Mutations in a minibinder against a Bacillales Panacea domain-containing protein

The starting design was a 77-residue minibinder with four helices, modelled against a Panacea domain-containing protein from Bacillales. Helices 1 and 2 lay on a hydrophobic surface edged with acidic residues, while helices 3 and 4 gathered around a neighbouring set of aromatic side chains. Nothing here was measured in an experiment: all structures and binding effects were computed.

Target sequence, possibly one domain of the protein: MQTPFTGQAIYNVHDVARYLHWLKRNKGEELSPIKLQKGLYFLYAFYGAIYDVDAKEMESEGSNNLSTLFDAEFEAWQYGPVIRDVYFRNKDNSYDELSIRASVETIRQNPEAKAFIDEMFEEINSVSDFTLVDKSHEDQAWYKAFKNNQDVIDNDYLIREYVVKVKEDE

Starting binder sequence: MRRRSRRSRFRRLASSGLRSFFSNFFGSLNSDSDSAAERFRRLLDAYRASSDDSDPDQPEMEREYEAEYRRYEERRR

In silico complex, binder last:
């Protein structure tokens, strides 16, 4: 039985990581380790903020049912947020071509989320890796965890922080 | 194909200009990518001067990030 619950992730993080590799390779480029981690971070934060606001504006439930793009565990490292498991799989070349093709098909199963990734990552990819690191350091979600022995970032706090940032651009 | 006709906030944001939104979002730091690279270099230098080593996996990741910075430097020449 599939049960709806608060905070269900649309995708597994490794499917999204593989999909970002595919997007870069379709452009004849390679995805850097920095862009991979920061791309995942900003996609996650913006998705949560944008779609949390949509749920509240639609008034369908009036509850704080948080929808997340993927199952994320960001740690607050010196160079910004990092998903440790993604780092090691990427370093070990575990994201092989066959698995990437399978992940592309998985991403296609949710057209709205796919469109979000495609369009947002186009913008993220146009920004230098170093600017992405700088920007991630501005986040209180990162700073709080970093000062607390480089702990795991609080995803609810991160999304709430980005709700404010999305509203400021209205 | 049978979906609600209401446009999401993402669709509204995208139709009004994702590029403009991200230019404002990232531009608040510095639109000059060379300045961001120089700040990143200073971060690498500060980390090496620090003995704060709370996670043993971070030195390995730092080496990969340094390699990426060196590739950036080589392309600039």
């Amino acid at each position: 039985m599939q049960t709806p619950f608060t905070g269900q992730a649309i995708y597994n993080v490794h499917d999204v990581a593989r999909y970002l590799h595919w997007l870069k390779r379709n452009k004849g480029e390679e995805l850097s380790p920095i862009k991979l981690q920061k791309g995942l971070y900003f996609l996650y934060a913006f998705y949560g903020a944008i779609y949390d606001v949509d749920a509240k504006e639609m008034e369908s439930e009036g509850s704080n049912n948080l929808s997340t793009l993927f199952d994320a565990e960001f740690e607050a490292w010196q160079y910004g947020p990092v998903i440790r498991d993604v780092y090691f799989r990427n370093k070990d070349n575990s994201y092989d071509e066959l698995s990437i093709r399978a992940s592309v098909e998985t991403i296609r199963q949710n057209p709205e989320a796919k469109a979000f990734i495609d369009e947002m990552f186009e913008e993220i990819n146009s920004v230098s890796d170093f600017t992405l690191v700088d920007k991630s350091h501005e986040d209180q979600a990162w700073y709080k965890a970093f000062k607390n022995n480089q702990d795991v970032i609080d995803n609810d706090y991160l999304i709430r922080e980005y709700v404010v940032k999305v509203k400021e651009d209205e | 194909m049978r979906r609600r006709s209401r446009r999401s906030r993402f669709r509204r944001l995208a139709s009004s200009g994702l590029r403009s939104f991200f230019s404002n979002f990232f531009g608040s730091l510095n639109s000059d990518s060379d300045s961001a690279a120089e700040r990143f270099r200073r971060l690498l230098d500060a980390y090496r001067a620090s003995s704060d080593d709370s996670d043993p996996d971070q030195p390995e990741m730092e080496r990969e990030y340094e390699a990426e910075y060196r590739r950036y430097e080589e392309r600039r020449r």

Binder Phe10, Phe21, Phe22, Phe25 and Phe26 covered the surface around target Phe42, Phe46, Phe116 and Met120, and binder arginines paired with the acids at its rim. Binder Phe40 lay against target Tyr79 and Phe130, and the beginning of helix 4 reached target Trp77 and Tyr87. Each mutant was made from and compared with the baseline, meaning the best design up to that point.

1. Leu44Lys, in helix 3, was predicted to destabilize the complex and was dropped. The leucine had rested against target Tyr79. The mutant could not be placed reliably on the target, so its contacts were unknown, but a charged amine was probably a poor substitute for a nonpolar group beside that ring.

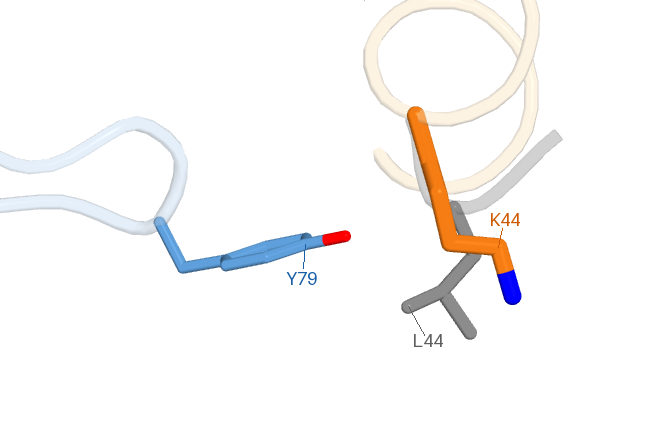
Leu44Lys near target Tyr79, overlaid on the earlier design's pose, with the old side chain gray, the new one orange and the target blue. In every panel, a dashed line is a polar contact in that particular model; a bond that most other predictions lack is treated as absent in the text.

2. Tyr47Ile, also in helix 3, lowered the predicted stability of the complex, and the starting design remained the baseline. The tyrosine had lain against target Gln78 and Tyr79, whereas the mutant gave no trustworthy binding geometry. Isoleucine, branched close to the backbone and lacking a polar group, may have fitted this partly polar target loop badly.

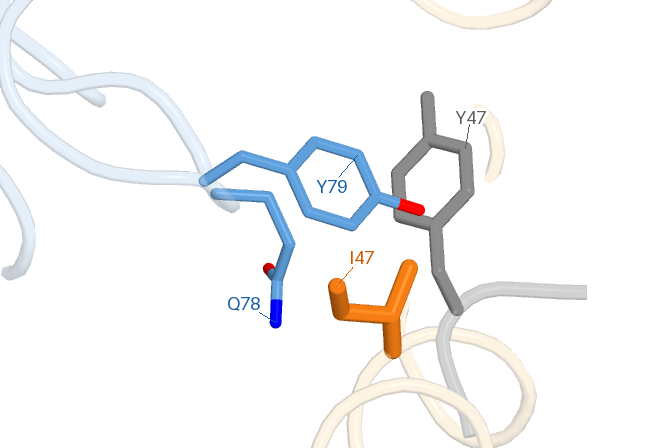
Tyr47Ile overlaid on the earlier pose, with target Gln78 and Tyr79.

3. Met61Gln, at the start of helix 4, was predicted to stabilize the complex and entered the baseline. Glutamine kept the contacts with target Trp77 and Tyr87, including the backbone hydrogen bond to Tyr87, but no longer reached target Val82. Nearby, binder Glu62 gained a hydrogen bond to target Tyr79, and binder Glu68 met target Pro33. A polar side chain of similar size may have let the helix settle better against these target residues.

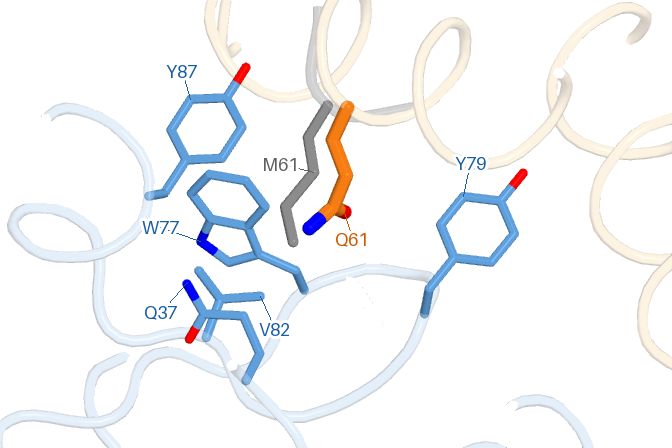
Met61Gln among target Trp77, Tyr79, Val82 and Tyr87.

4. Tyr65Ala and Glu68Ile, made together in helix 4, were computed to be destabilizing and were not kept. Binder Tyr65 had spanned target Pro33, Ile34 and Tyr79, of which alanine reached only Tyr79. Isoleucine preserved the glutamate's contacts with target Pro33 and Ile34 while removing a negative charge near target Asp129. Lost aromatic packing was a plausible cause, although this mutant alone could not separate the mutations.

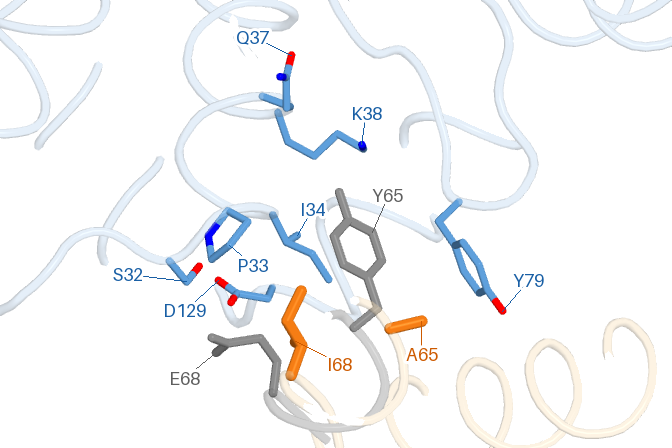
Tyr65Ala and Glu68Ile with target Pro33, Ile34, Tyr79 and Asp129.

5. With Glu60Met, in the loop before helix 4, the modelled complex became less stable, so the glutamate stayed. It had formed a salt bridge with target Lys91, whereas methionine only grazed target Tyr87 and Lys91. The hydrogen bond from binder Glu62 to target Tyr79 also disappeared. An acid seemed to suit the lysine's surroundings better than a nonpolar chain.

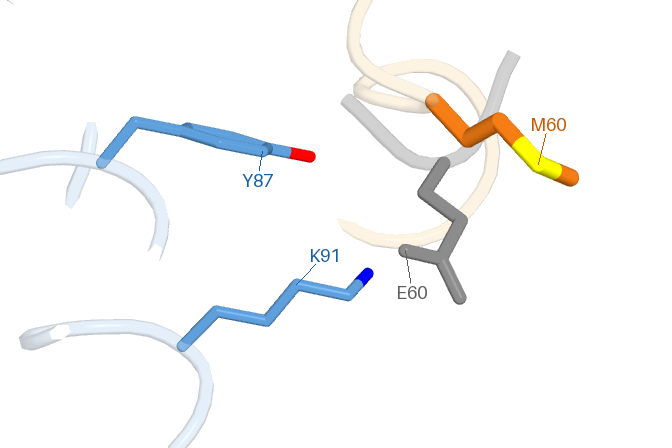
Glu60Met beside target Tyr87 and Lys91.

6. Phe10Leu in helix 1, combined with Arg39Ala in helix 3, was predicted to destabilize the complex greatly, and both were discarded. The phenylalanine had nestled among target Tyr51, Phe116, Glu119 and Met120, but leucine met only target Ile50. Alanine could not maintain the arginine's salt bridge to target Asp134. Aromatic packing and a charge pair vanished together, so the cost could not be assigned to either.

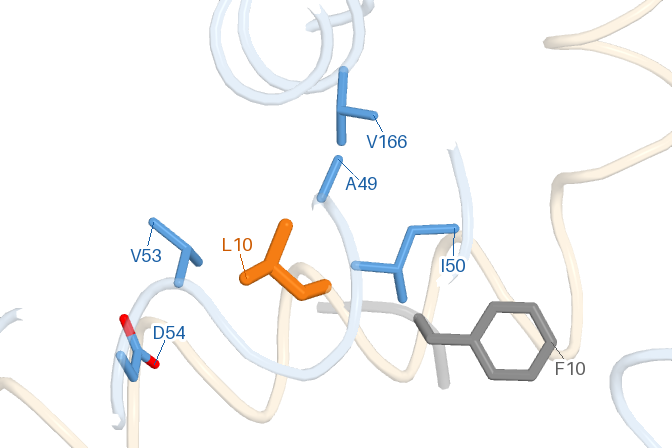
Phe10Leu near target Ile50, Val53 and Val166, with the old binder overlaid on the new pose.

7. Ala36Asp, in helix 3, caused a large predicted destabilization and was rejected. The alanine's methyl group had sat against target Phe130, and no dependable placement emerged for the mutant. The likely difficulty was a larger, charged group pressed against an aromatic ring, with the like charge of target Asp134 nearby.

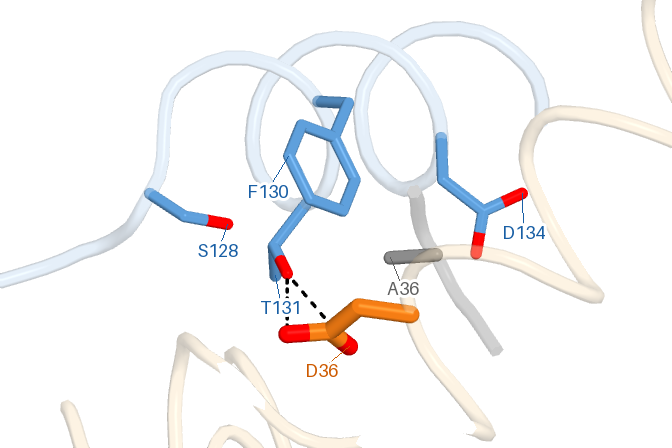
Ala36Asp with target Ser128, Phe130, Thr131 and Asp134.

8. Asn24Arg in helix 2 and Ser33Glu in helix 3 together stabilized the modelled complex, and both were carried forward. Where asparagine had only brushed target Asp169, the longer, positive arginine formed a salt bridge. The serine had lacked a consistent partner, while glutamate reached target Ser128. Either new contact could have helped, as neither mutation was tested alone.

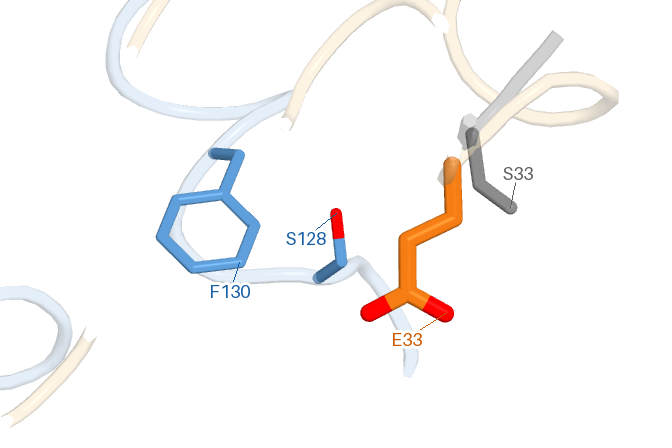
Ser33Glu beside target Ser128 and Phe130.

9. The pairing of Arg6Gln, in the N-terminal loop, with Leu18Arg, in helix 2, was predicted to destabilize the complex and was set aside. Binder position 6 had no lasting target contact in either form. Arginine at 18 exchanged the leucine's packing against target Glu119, Met120 and Glu123 for a salt bridge to Glu119, and binder Phe10 lost touch with target Tyr51 and Phe116. The charge pair perhaps failed to repay the lost packing, though an effect of Arg6Gln could not be excluded.

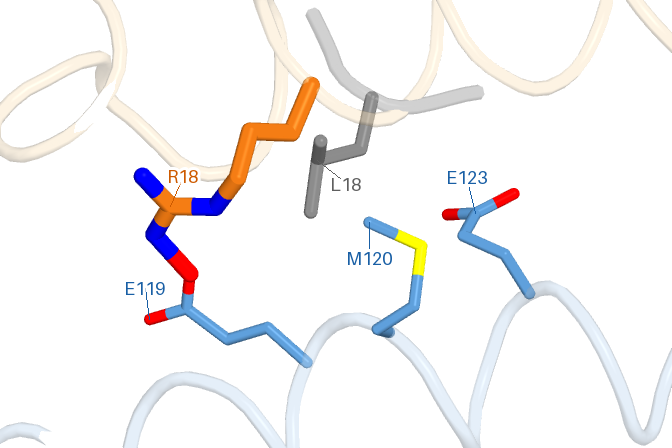
Leu18Arg with target Glu119, Met120 and Glu123.

10. Predicted stability fell with Asn30Pro, in the loop after helix 2, plus Glu62Leu, in helix 4, leaving the baseline unchanged. Proline lost the asparagine's faint contact with target Val127 and Thr131. Leucine could not reproduce the glutamate's hydrogen bond to target Tyr79 and hardly reached that residue. The missing bond, a stiffened loop or both might have been responsible.

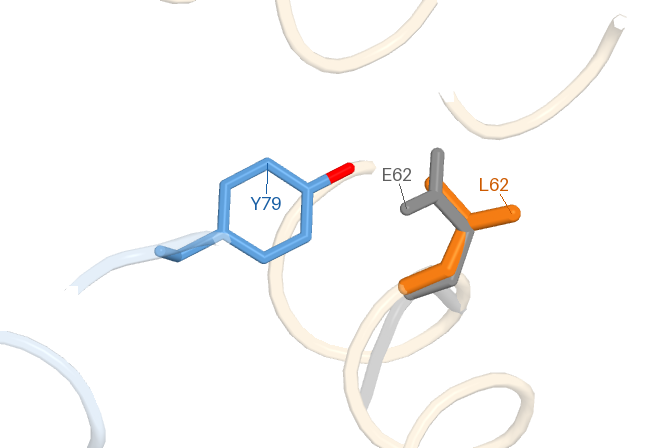
Glu62Leu beside target Tyr79.

11. Glu68Ile on its own left the predicted stability essentially unchanged and was not adopted. Both side chains lay against target Pro33 and Ile34, and removing the charge near target Asp129 brought no evident benefit. This pointed to Tyr65Ala as the harmful mutation in mutant 4, although the baseline had changed in between.

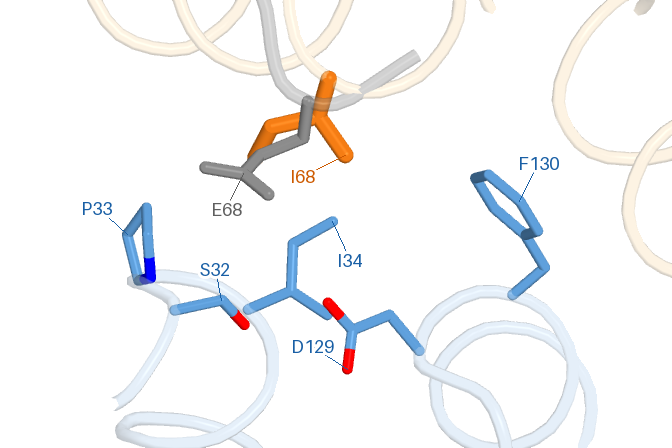
Glu68Ile with target Pro33, Ile34 and Asp129.

12. Tyr47Asn, in helix 3, was predicted neither to stabilize nor to destabilize the complex appreciably, so tyrosine was retained. Asparagine held the contact with target Gln78 and added a hydrogen bond to target Tyr79. Taken with Tyr47Ile, this suggested that the ring was dispensable if its replacement could make a polar contact.

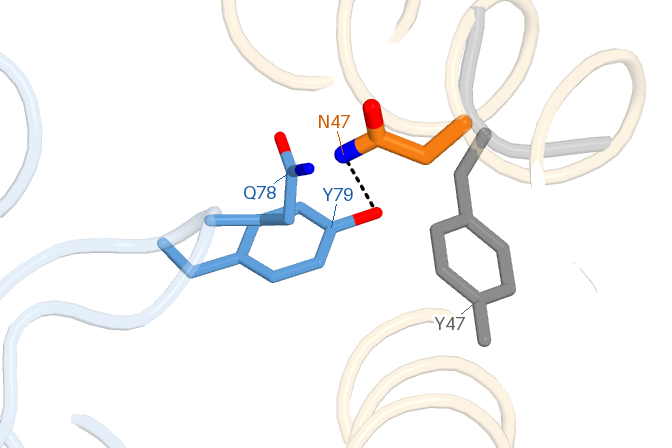
Tyr47Asn beside target Gln78 and Tyr79.

13. Arg9Phe, in helix 1, destabilized the computed complex and was dropped. The arginine had both lain along target Ile50 and Val53 and paired with target Glu170. Phenylalanine touched target Ile50 and Val166 but could form no salt bridge. Its neighbours loosened too: binder Phe10 lost target Glu119 and Met120, and binder Arg11 lost its bridge to target Glu119. Arginine's long stem and charged tip probably helped position this helix.

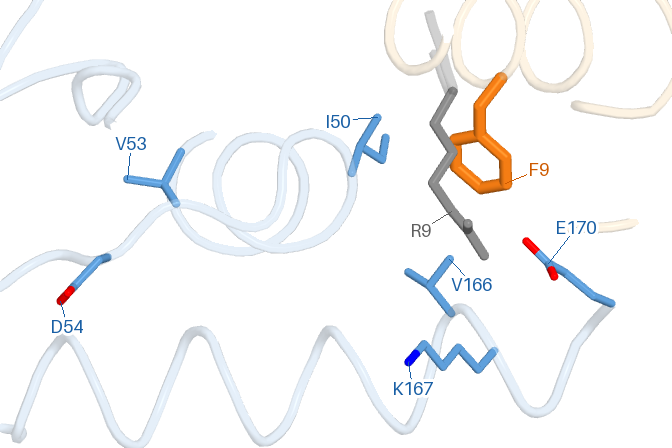
Arg9Phe among target Ile50, Val53, Val166 and Glu170.

14. The loop mutation Glu60Val was predicted to destabilize the complex and was not kept. In this baseline the glutamate touched target Lys91 without a salt bridge, and valine touched both target Tyr87 and Lys91, so the contacts did not explain the result. As with methionine, a nonpolar residue may simply have suited this loop less well.

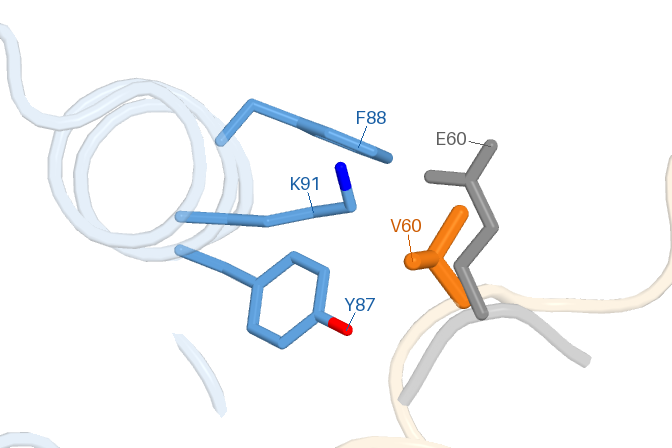
Glu60Val with target Tyr87, Phe88 and Lys91.

15. Leu13Glu, in helix 1, gave a less stable complex in the model, and leucine remained. It had only skimmed target Ile50 and Asp169, and glutamate found no regular partner. However, binder Arg9 lost target Ile50 and its salt bridge to target Glu170, while binder Phe10 lost target Tyr51. An added negative charge facing acidic target residues plausibly disturbed the helix.

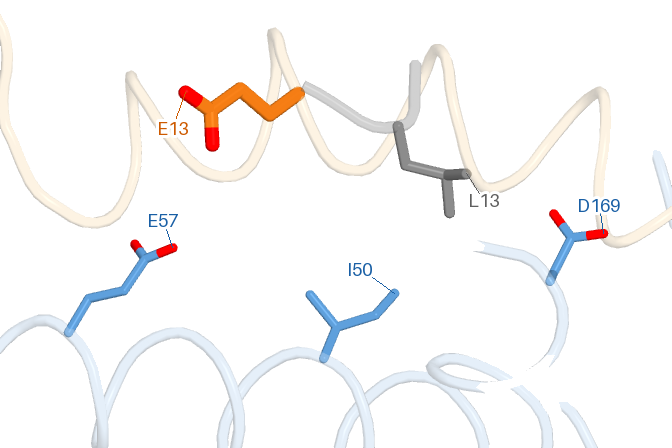
Leu13Glu near target Ile50, Glu57 and Asp169.

16. Glu62Gln, in helix 4, was predicted to stabilize the complex, and this mutant became the baseline. Glutamine kept both the packing and the hydrogen bond with target Tyr79. Farther away, binder Arg9 gained a salt bridge to target Glu57, and binder Phe26 and Asn30 settled against target Thr131. The unchanged local contacts did not account for the gain, but shedding a negative charge while still hydrogen bonding may have helped against this acidic target.

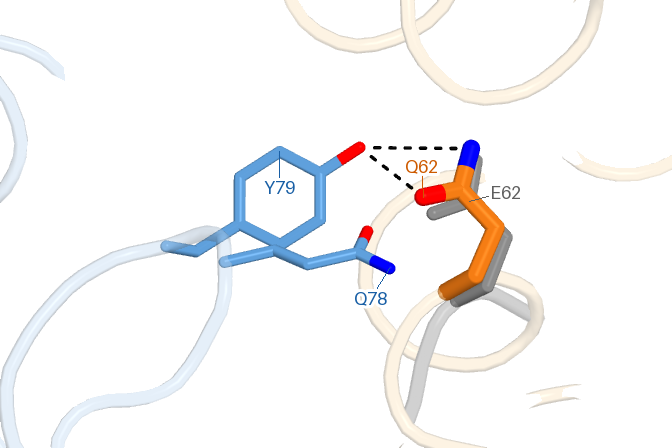
Glu62Gln beside target Gln78 and Tyr79.

17. Arg9Phe, repeated on the new baseline, was again predicted to be destabilizing and was rejected. Here the arginine had salt bridges to target Glu57 and Glu170 and a backbone hydrogen bond to target Asp54. Phenylalanine offered only packing against target Ile50 and Val166, and binder Arg11 again lost its bridge to target Glu119. The repeat supported a role for positive charge at this position.

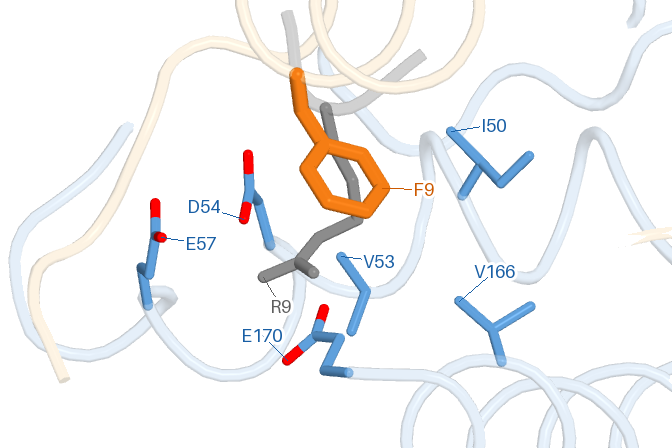
Arg9Phe with target Ile50, Asp54, Glu57, Val166 and Glu170.

18. Arg4Leu, in the N-terminal loop, made no clear difference to predicted stability and was not taken up. The arginine had no persistent target contact, and leucine came only marginally within reach of target Asp54, consistent with a position outside the main interface.

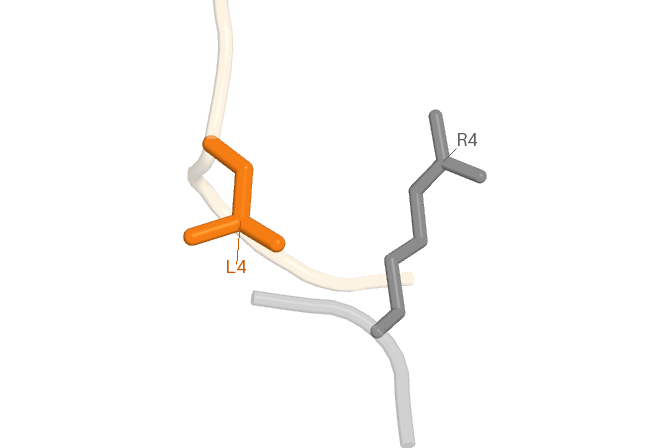
Arg4Leu with the old binder overlaid on the new pose and no target residue close enough to draw.

The best design overall was mutant 16, which carried Asn24Arg, Ser33Glu, Met61Gln and Glu62Gln. Its complex was predicted to be far more stable than that of the starting design, and its interface was modelled with confidence.

Final binder sequence: MRRRSRRSRFRRLASSGLRSFFSRFFGSLNSDEDSAAERFRRLLDAYRASSDDSDPDQPEQQREYEAEYRRYEERRR

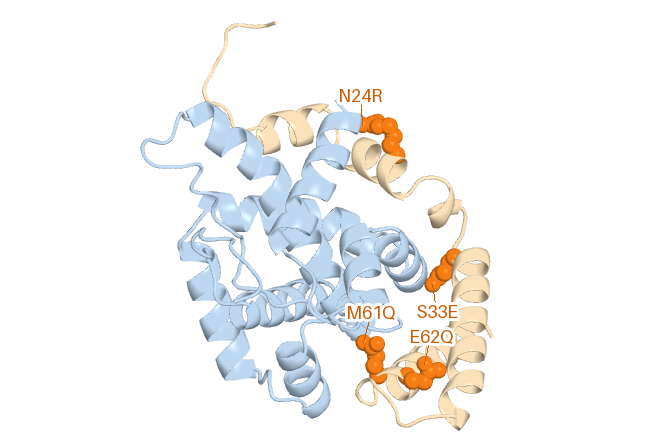
The whole final complex, with the target pale blue, the binder pale orange and the side chains that differ from the start as orange spheres.

The predictions favored a binder that kept its hydrophobic packing and was tuned through polar residues around it. Binder Phe21, Phe22, Phe25, Phe26 and Phe40 carried much of the modelled interface, though none was mutated. Single mutations supported a small residue at binder position 36 against target Phe130 and a nonpolar one at 44 against target Tyr79. Paired mutations suggested, less firmly, aromatic rings at binder positions 10 and 65, leucine at 18 and arginine at 39.

Around that core, the models preferred arginine at binder position 9, facing target Glu57 and Glu170, and glutamine at 61 and 62, beside target Trp77, Tyr79 and Tyr87. Binder Arg24 and Glu33 were favored as a pair, while leucine at 4, asparagine at 47 and isoleucine at 68 were tolerated without gain. The predictions argued against an acid at binder position 13 or especially 36, lysine at 44, phenylalanine at 9, isoleucine at 47, and methionine or valine in place of binder Glu60.